Mutations in a minibinder against sarcosine oxidase subunit gamma

The target was sarcosine oxidase subunit gamma from Gammaproteobacteria.

Target sequence: MPFKTHLNLRGDPKDPKFLSCASSLLGVDLPLAPNGVVESSGWQVCWLGPDEWLLIGLGDQDVSVEFRNQFSQFHSAVVDLSGGQTIIRAGGHAWRDVLASACPLDLHPSVFKPRQCAQTVFAHTNVLLISVSDEDNDEVKALDIVVRRSFADHVGRWLIDAAAECGFEFELPIG

Starting binder sequence: GKRIVTEPPPGGDDPDRTLYHIFEADVLIDLLVRMLAPPDATEEERERMYRRAENDRDYLAALIKELVEQRREALRRQ

The predicted pose of the binder on its target:
């Protein structure tokens, strides 16, 4: 999985100028519904709370200075988490059944839906879970696990142990 | 990227089950070094292992297979 920019954004969801600034920078409106996830060509944006979002940027661009400058005129905060977080994608045949014991969140398709995230515990570690779906059929096929880098080896080991009776497939990095 | 596929162990409940994982490269290599380096390895030895895994795809694939087998064996002993 390529390196991604991670920014935490806090701001007033009732300030239309703040919201317009965010929409202009991200190419998509901030989600205001609980646990909503929206995407543009450059960003994945996750609702973390009434005044808080996680912004996941595609590519290696260092945009945190520009975001801080643009948001400095509002009662807001931008924190760069890129060096402290990582994302592990887990999927495959029967992934819900295998991963169900890791978290209290119900992964059933009627509960955990496309374009949704959830702050929860996974393998005894605080994480943000993000549903991964196909564009064509809108079904959740995998789970993105956003976790602090200091706990990524623990989550990775848990995933391998949980799938011990399965075949494994790893995608190797290029170069 | 290239995919490494391992077969389920004998006697599994569902032989067609395959799970996949996608990591950032540095996270995966850190995990492999932490799990597979000898307990008394020096920092220099761990760094050498890390750099080799970065630059040698066959070595990286071998480490992944080793980790999977190590974890399967450890769980069988419990």
């Amino acid at each position: 999985m390529p390196f991604k920019t991670h920014l935490n954004l806090r701001g007033d969801p009732k300030d239309p100028k703040f919201l317009s600034c965010a929409s202009s920078l991200l190419g998509v409106d901030l989600p205001l519904a609980p646990n909503g996830v929206v995407e543009s060509s450059g960003w994945q944006v996750c609702w973390l709370g009434p005044d808080e979002w996680l912004l996941i940027g595609l590519g290696d661009q260092d945009v945190s200075v520009e975001f801080r400058n643009q948001f400095s005129q509002f009662h807001s905060a931008v924190v760069d988490l890129s060096g402290g977080q990582t994302i592990i994608r887990a999927g495959g045949h029967a992934w819900r059944d295998v991963l169900a014991s890791a978290c209290p969140l119900d992964l059933h398709p009627s509960v955990f839906k496309p374009r949704q995230c959830a702050q929860t515990v996974f393998a005894h570690t605080n994480v943000l879970l993000i549903s991964v779906s196909d564009e064509d059929n809108d079904e959740v096929k995998a789970l993105d696990i956003v976790v602090r880098r200091s706990f990524a080896d623990h989550v990775g080991r848990w995933l391998i142990d949980a799938a011990a009776e399965c075949g494994f497939e790893f995608e190797l990095p290029i170069g | 990227g290239k995919r490494i596929v391992t077969e389920p162990p004998p006697g599994g409940d569902d032989p067609d089950r395959t799970l996949y994982h996608i990591f950032e490269a540095d996270v995966l290599i850190d995990l492999l070094v932490r799990m597979l380096a000898p307990p008394d390895a020096t920092e220099e030895e761990r760094e050498r292992m890390y750099r080799r895994a970065e630059n040698d795809r066959d070595y990286l694939a071998a480490l992944i297979k080793e980790l999977v087998e190590q974890r399967r064996e450890a769980l069988r002993r419990q």

All structures and outcomes described here were computed, and none was measured in an experiment.

1. The first design carried R72->W in the binder's third helix, where the arginine hydrogen-bonded to the backbone of target A164 and C166 and lay against A164 and F168. It ranked worse than the starting binder, which remained the baseline. The tryptophan touched target A164 and E165 but made neither hydrogen bond and lost F168, which probably explains the setback.

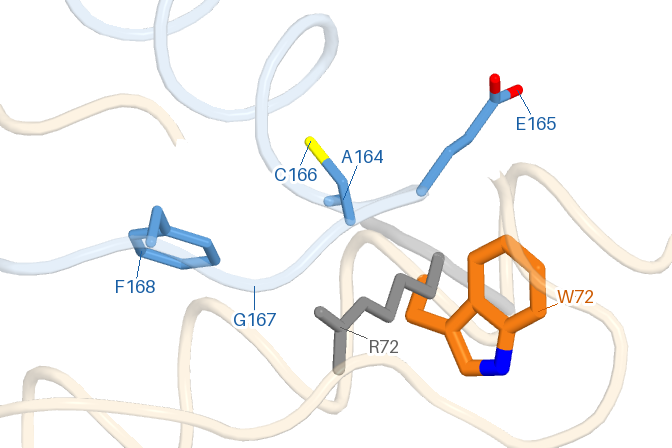
R72->W beside target A164, C166 and F168, with the old side chain in gray, the new one in orange and target residues in blue. These views use one predicted model apiece and draw its polar contacts as dashes; the discussion ignores those that don't recur across predictions.

2. In K2->E/E54->Y, the binder's loop residue K2 had shared a backbone hydrogen bond with target L172, while E54 in the second helix only grazed target G175. The pair was predicted to be harmless but was not kept. E2 retained the bond and rested against L172, and Y54 found no lasting partner. A backbone bond can plausibly survive a reversal of side-chain charge.

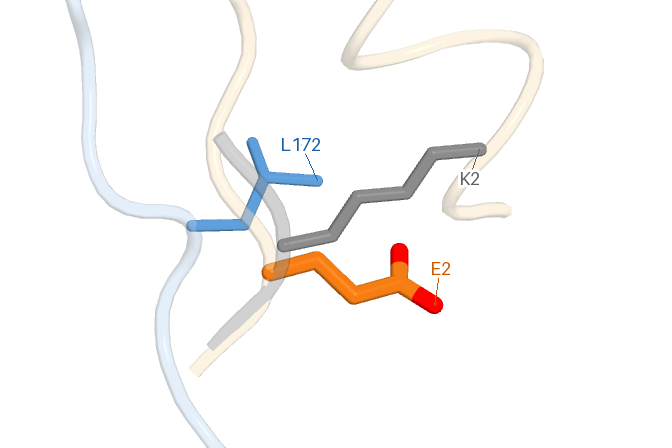
K2->E next to target L172.

3. I22->Q altered the binder's second strand, where the isoleucine touched target M1 and R89 and paired with the R89 backbone. The mutation was predicted to strengthen binding, and this design became the baseline. Glutamine preserved those contacts and added a hydrogen bond to target E171, as did binder Y20. An amide probably suited the charged surroundings better than a hydrocarbon.

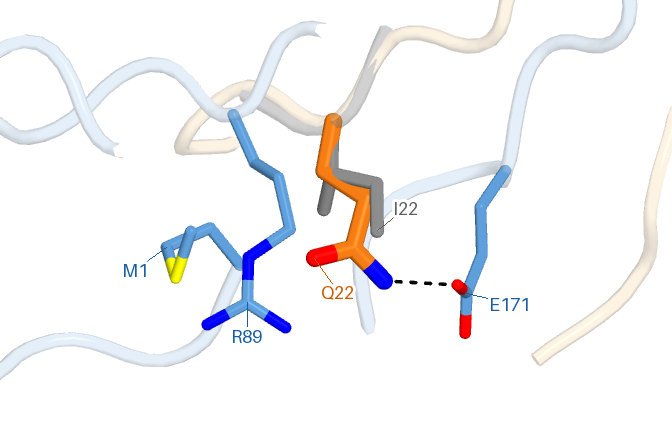
I22->Q among target M1, R89 and E171.

4. Next came K2->P/E7->L/Y20->S. Binder K2 had bonded to the backbone of target L172, and E7 in the first strand had brushed C166 and G167. Y20 in the second strand had paired with target G91, covered E169 and hydrogen-bonded to E171. The combination ranked better and was carried forward. P2 lay against target E171, and S20 kept only the G91 backbone bond. The first strand slid by one residue, so that binder R3, V5 and L7 now paired with target L172, F170 and F168. This register may have fitted better, although no single mutation could be credited.

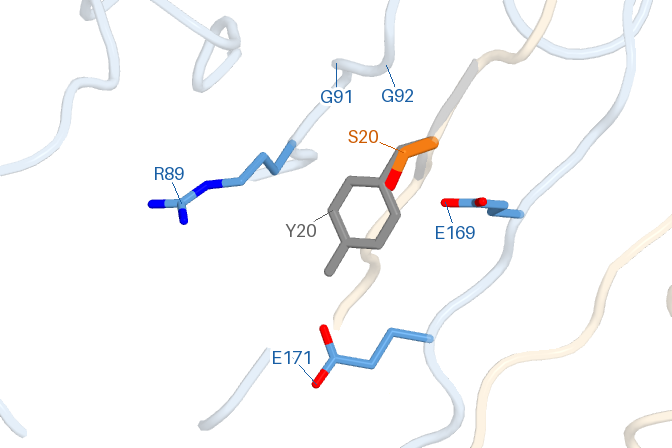
Y20->S with target G91, E169 and E171.

5. F23->M/L75->E changed a binder loop residue that bonded to the backbone of target M1 and sat against I88, G156 and F170, along with a third-helix leucine touching target D161. Predicted binding hardly moved, and the baseline stood. Methionine reproduced the phenylalanine's contacts, suggesting that this site did not require a ring. E75 came near the like charge of target E165 without evident net cost.

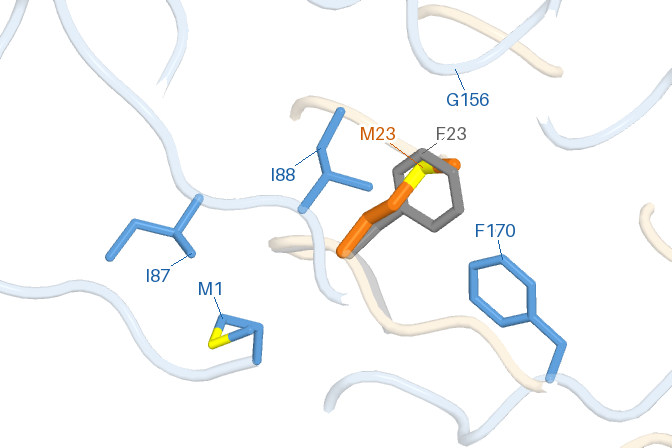
F23->M among target M1, I88, G156 and F170.

6. Both mutations of T18->V/H21->L fell in the binder's second strand. T18 had bonded to the backbone of target H93 and A94 and touched G167 and E169. H21 had paired with target E169 and E171, its ring lying against L159, F168 and F170. Together the mutations were expected to help, and they entered the baseline. The backbone bonds survived, V18 also reached target F168, and L21 nestled against A90, L159 and F170. Placing nonpolar side chains against these largely hydrophobic neighbors was a likely benefit, though their separate shares were unknown.

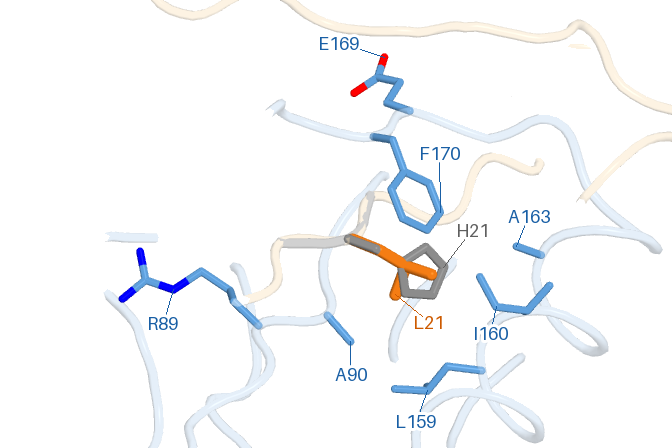
H21->L with target A90, L159 and F170.

7. L19->R replaced a second-strand leucine that sat among target W95, V98, A162 and A163 and paired with the backbone of G167 and E169. Binding was predicted to weaken greatly, and the mutation was dropped. Arginine lost those hydrophobic contacts and the G167 bond, instead touching target C166 and bonding to the H93 backbone. Binder R17 also lost its bond to G167. The pocket apparently could not house a long, charged side chain.

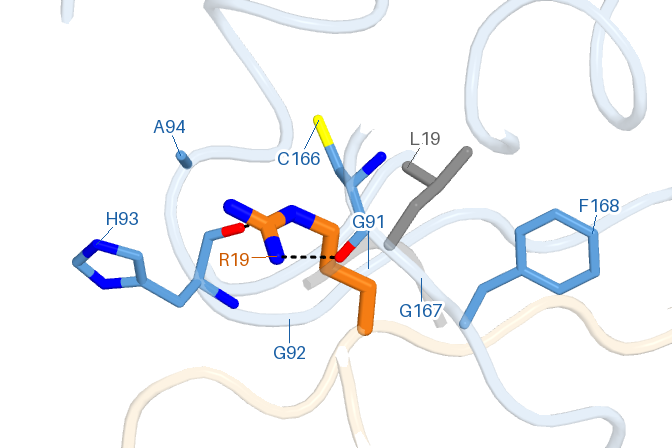
L19->R near target H93, C166 and G167.

8. R3->Q/D13->Y involved two binder loop positions: R3 touched target L172 and bonded to its backbone, whereas D13 had no regular partner. The design ranked level with the baseline and was set aside. Q3 held the backbone bond while giving up the other contact, and Y13 stayed clear of the target. Neither original side chain seemed essential.

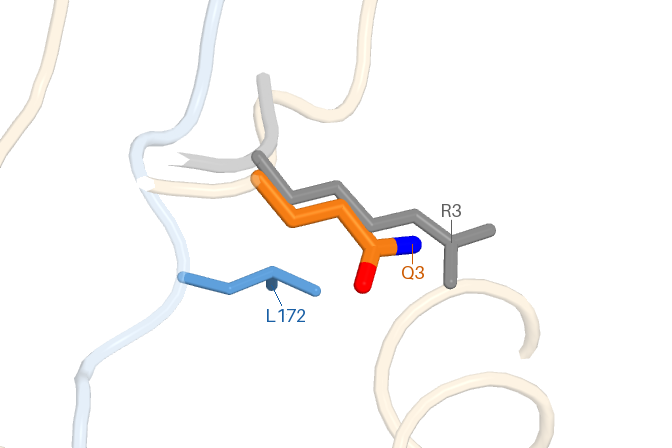
R3->Q beside target L172.

9. In R17->G/L28->R, the binder's loop arginine had touched target C166 and bonded to the G167 backbone, and the first-helix leucine had rested on target F170 and P173. The pair was predicted to be very harmful and was discarded. G17 kept only the backbone bond, and R28 made no persistent target contact. A charge at a hydrophobic site was a plausible cause, but a loop loosened by glycine could also have contributed.

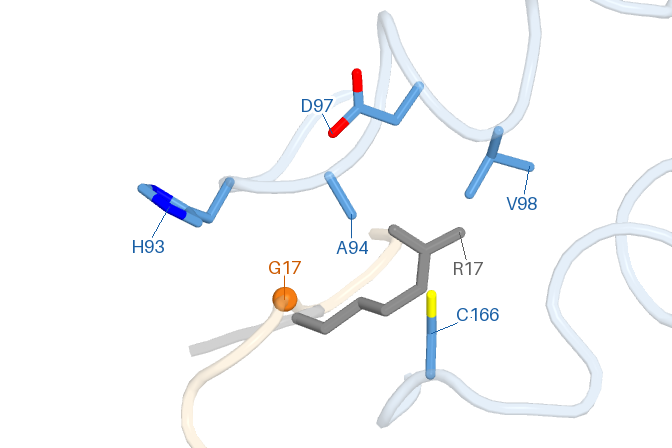
R17->G with target H93, D97 and C166.

10. I4->V/V5->F/L7->Y reworked the binder's first strand. I4 had touched target E169, V5 had paired with F170 and touched L172, and L7 had both paired with and leaned on F168. These mutations were expected to hurt, so the baseline was retained. The strand kept its contacts and V4 added target E171, but in the third helix, binder R57 lost target L172 and P173, and I64 lost F168. The new aromatic rings may have crowded that helix.

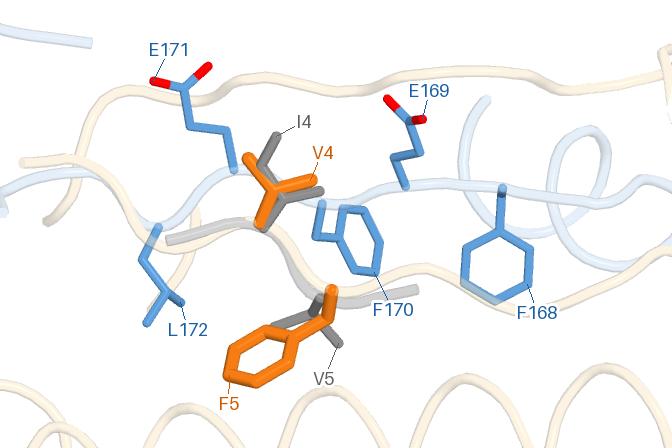
V5->F and I4->V along target F168 to L172.

11. A25->L enlarged a residue of the binder's first helix that touched target P173. The ranking was essentially unchanged, and alanine was kept. Leucine met the same proline and nothing more, so its extra bulk apparently had little to offer.

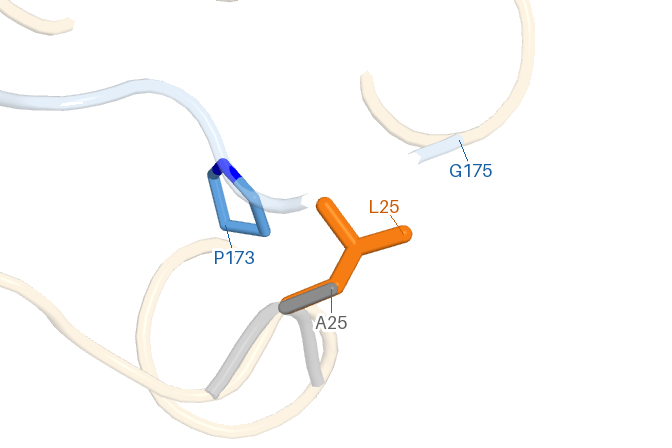
A25->L near target P173 and G175.

12. L21->M returned to the second-strand position that contacted target A90, L159 and F170 and paired with E169 and E171. It was predicted to be neither helpful nor harmful and was not adopted. Methionine kept the backbone bonds and traded target A90 for F168, while binder L19 lost target W95. Either nonpolar side chain seemed to fill the site adequately.

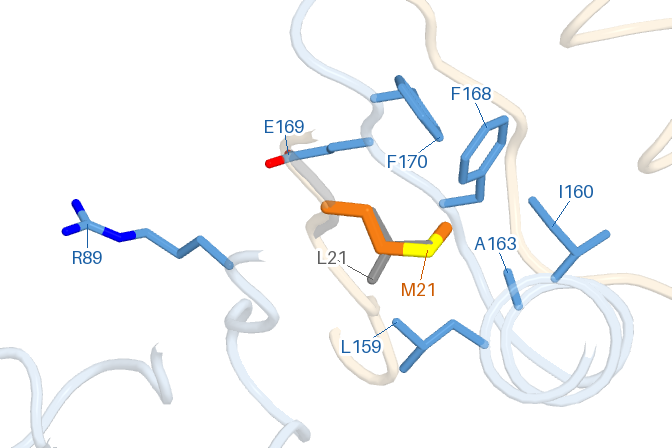
L21->M with target L159, F168 and F170.

13. R72->W was tried again on the current baseline, in which the third-helix arginine bonded to the backbone of target A164 and C166 and touched A164. This time it ranked about the same, and arginine stayed. The tryptophan retained a hydrogen bond to A164 and lay against both A164 and F168. Its lack of that bond and of F168 in design 1 may explain why the same mutation fared differently there.

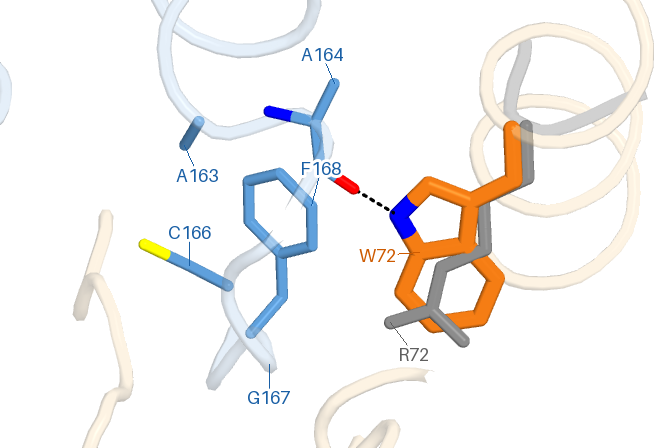
R72->W near target A164, C166 and F168.

14. V68->P fell within the binder's third helix, where the valine rested against target A164 and F168. Proline was predicted to weaken binding and was not kept. It still touched F168 but no longer A164. Lacking a backbone amide hydrogen, it may also have distorted the helix.

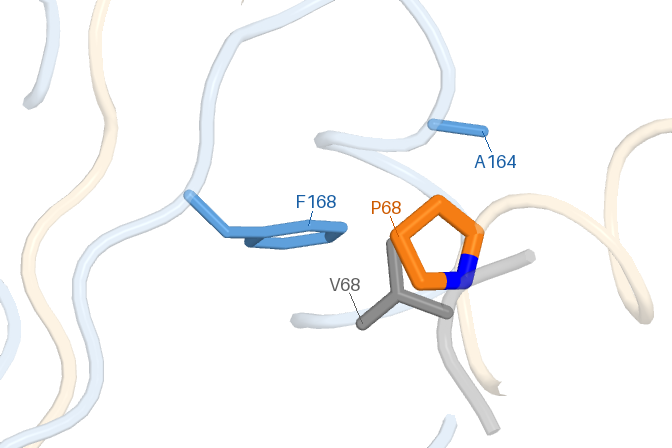
V68->P beside target A164 and F168.

15. R3->Y/V5->A/I64->V spanned the binder's opening loop, first strand and third helix. R3 and V5 had both touched target L172 and paired with L172 and F170, respectively, while I64 had contacted F168 and F170. The set was predicted to be harmless, and the baseline stayed in place. Y3 left L172 to lie along target E169 to E171, hydrogen-bonding to E169. A5 kept only its backbone bond, and V64 only F170. The tyrosine's gains may have offset the losses.

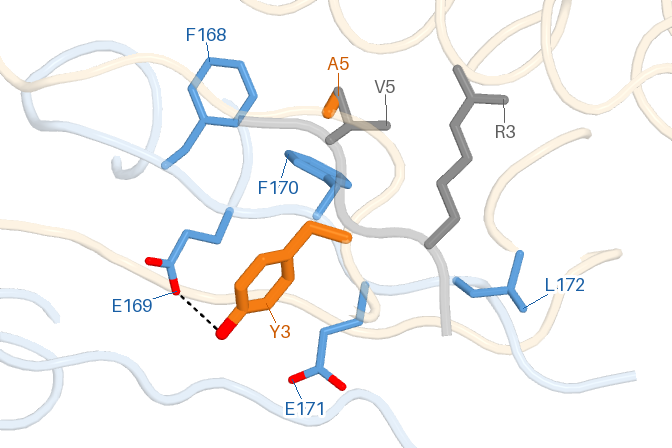
R3->Y and V5->A along target F168 to L172.

16. In P9->E/D13->E/I64->W, the binder's loop residue P9 had touched target G167, D13 had been free of the target, and I64 in the third helix had contacted F168 and F170. The design ranked worse and was left behind. E9 touched target C166, and E13 remained unengaged. W64 added target I160, but binder L21 lost F170. The large ring may have disturbed its neighbors, or the loop may have missed the proline's rigidity.

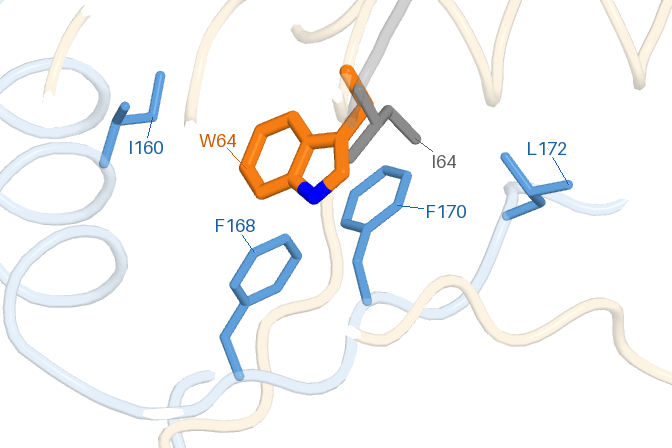
I64->W among target I160, F168 and F170.

17. L7->V/R17->K/F23->W changed a first-strand residue paired with and resting on target F168, a loop residue touching C166 and bonded to G167, and a loop residue bonded to M1 and set against I88, G156 and F170. No appreciable change in binding was predicted, and the baseline held. The backbone bonds at these positions persisted and V7 kept F168, while K17 lost target C166 and W23 lost F170. Broadly similar chemistry probably made these exchanges tolerable.

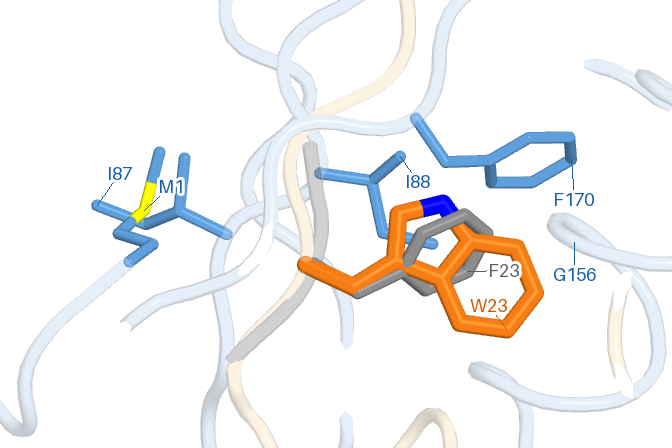
F23->W with target M1, I88, G156 and F170.

The best binder overall was design 6, which accumulated K2->P/E7->L/T18->V/Y20->S/H21->L/I22->Q and ranked far better than the start.

Final binder sequence: GPRIVTLPPPGGDDPDRVLSLQFEADVLIDLLVRMLAPPDATEEERERMYRRAENDRDYLAALIKELVEQRREALRRQ

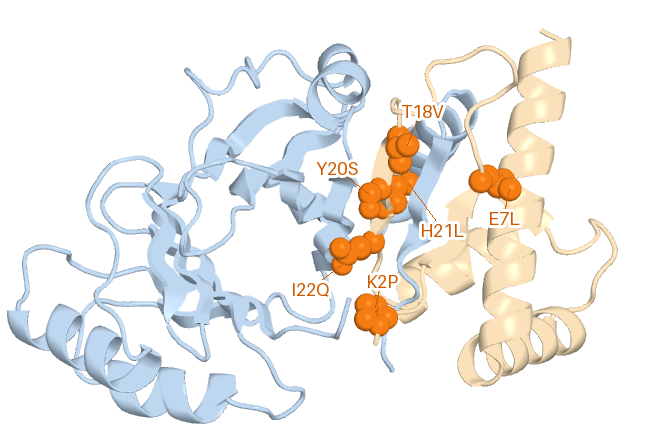
The final complex, with the target in pale blue, the binder in pale orange and side chains that differ from the start as orange spheres.

The predictions favored a binder whose strands paired with the target's backbone, the first along target F168 to L172 and the second between R89 to A94 and G167 to E171. They favored leucine at binder position 19, in the pocket by target W95 and V98, leucine or methionine at 21, and glutamine at 22 to hydrogen-bond with target E171. Nonpolar residues at binder positions 7, 18, 23, 28, 64 and 68 covered target F168 and F170, with some latitude in size at 7, 23 and 64. Salt bridges from binder E24 and D26 to target R149, and from R71 to D161, were present but untested.

The predictions weighed most clearly against arginine at binder position 19, and also against proline at 68, while tryptophan at 72 offered no gain. Arginine at 28, glycine at 17, aromatic rings at 5 and 7, glutamate at 9 and tryptophan at 64 were disfavored only in combinations, so their individual costs remained uncertain.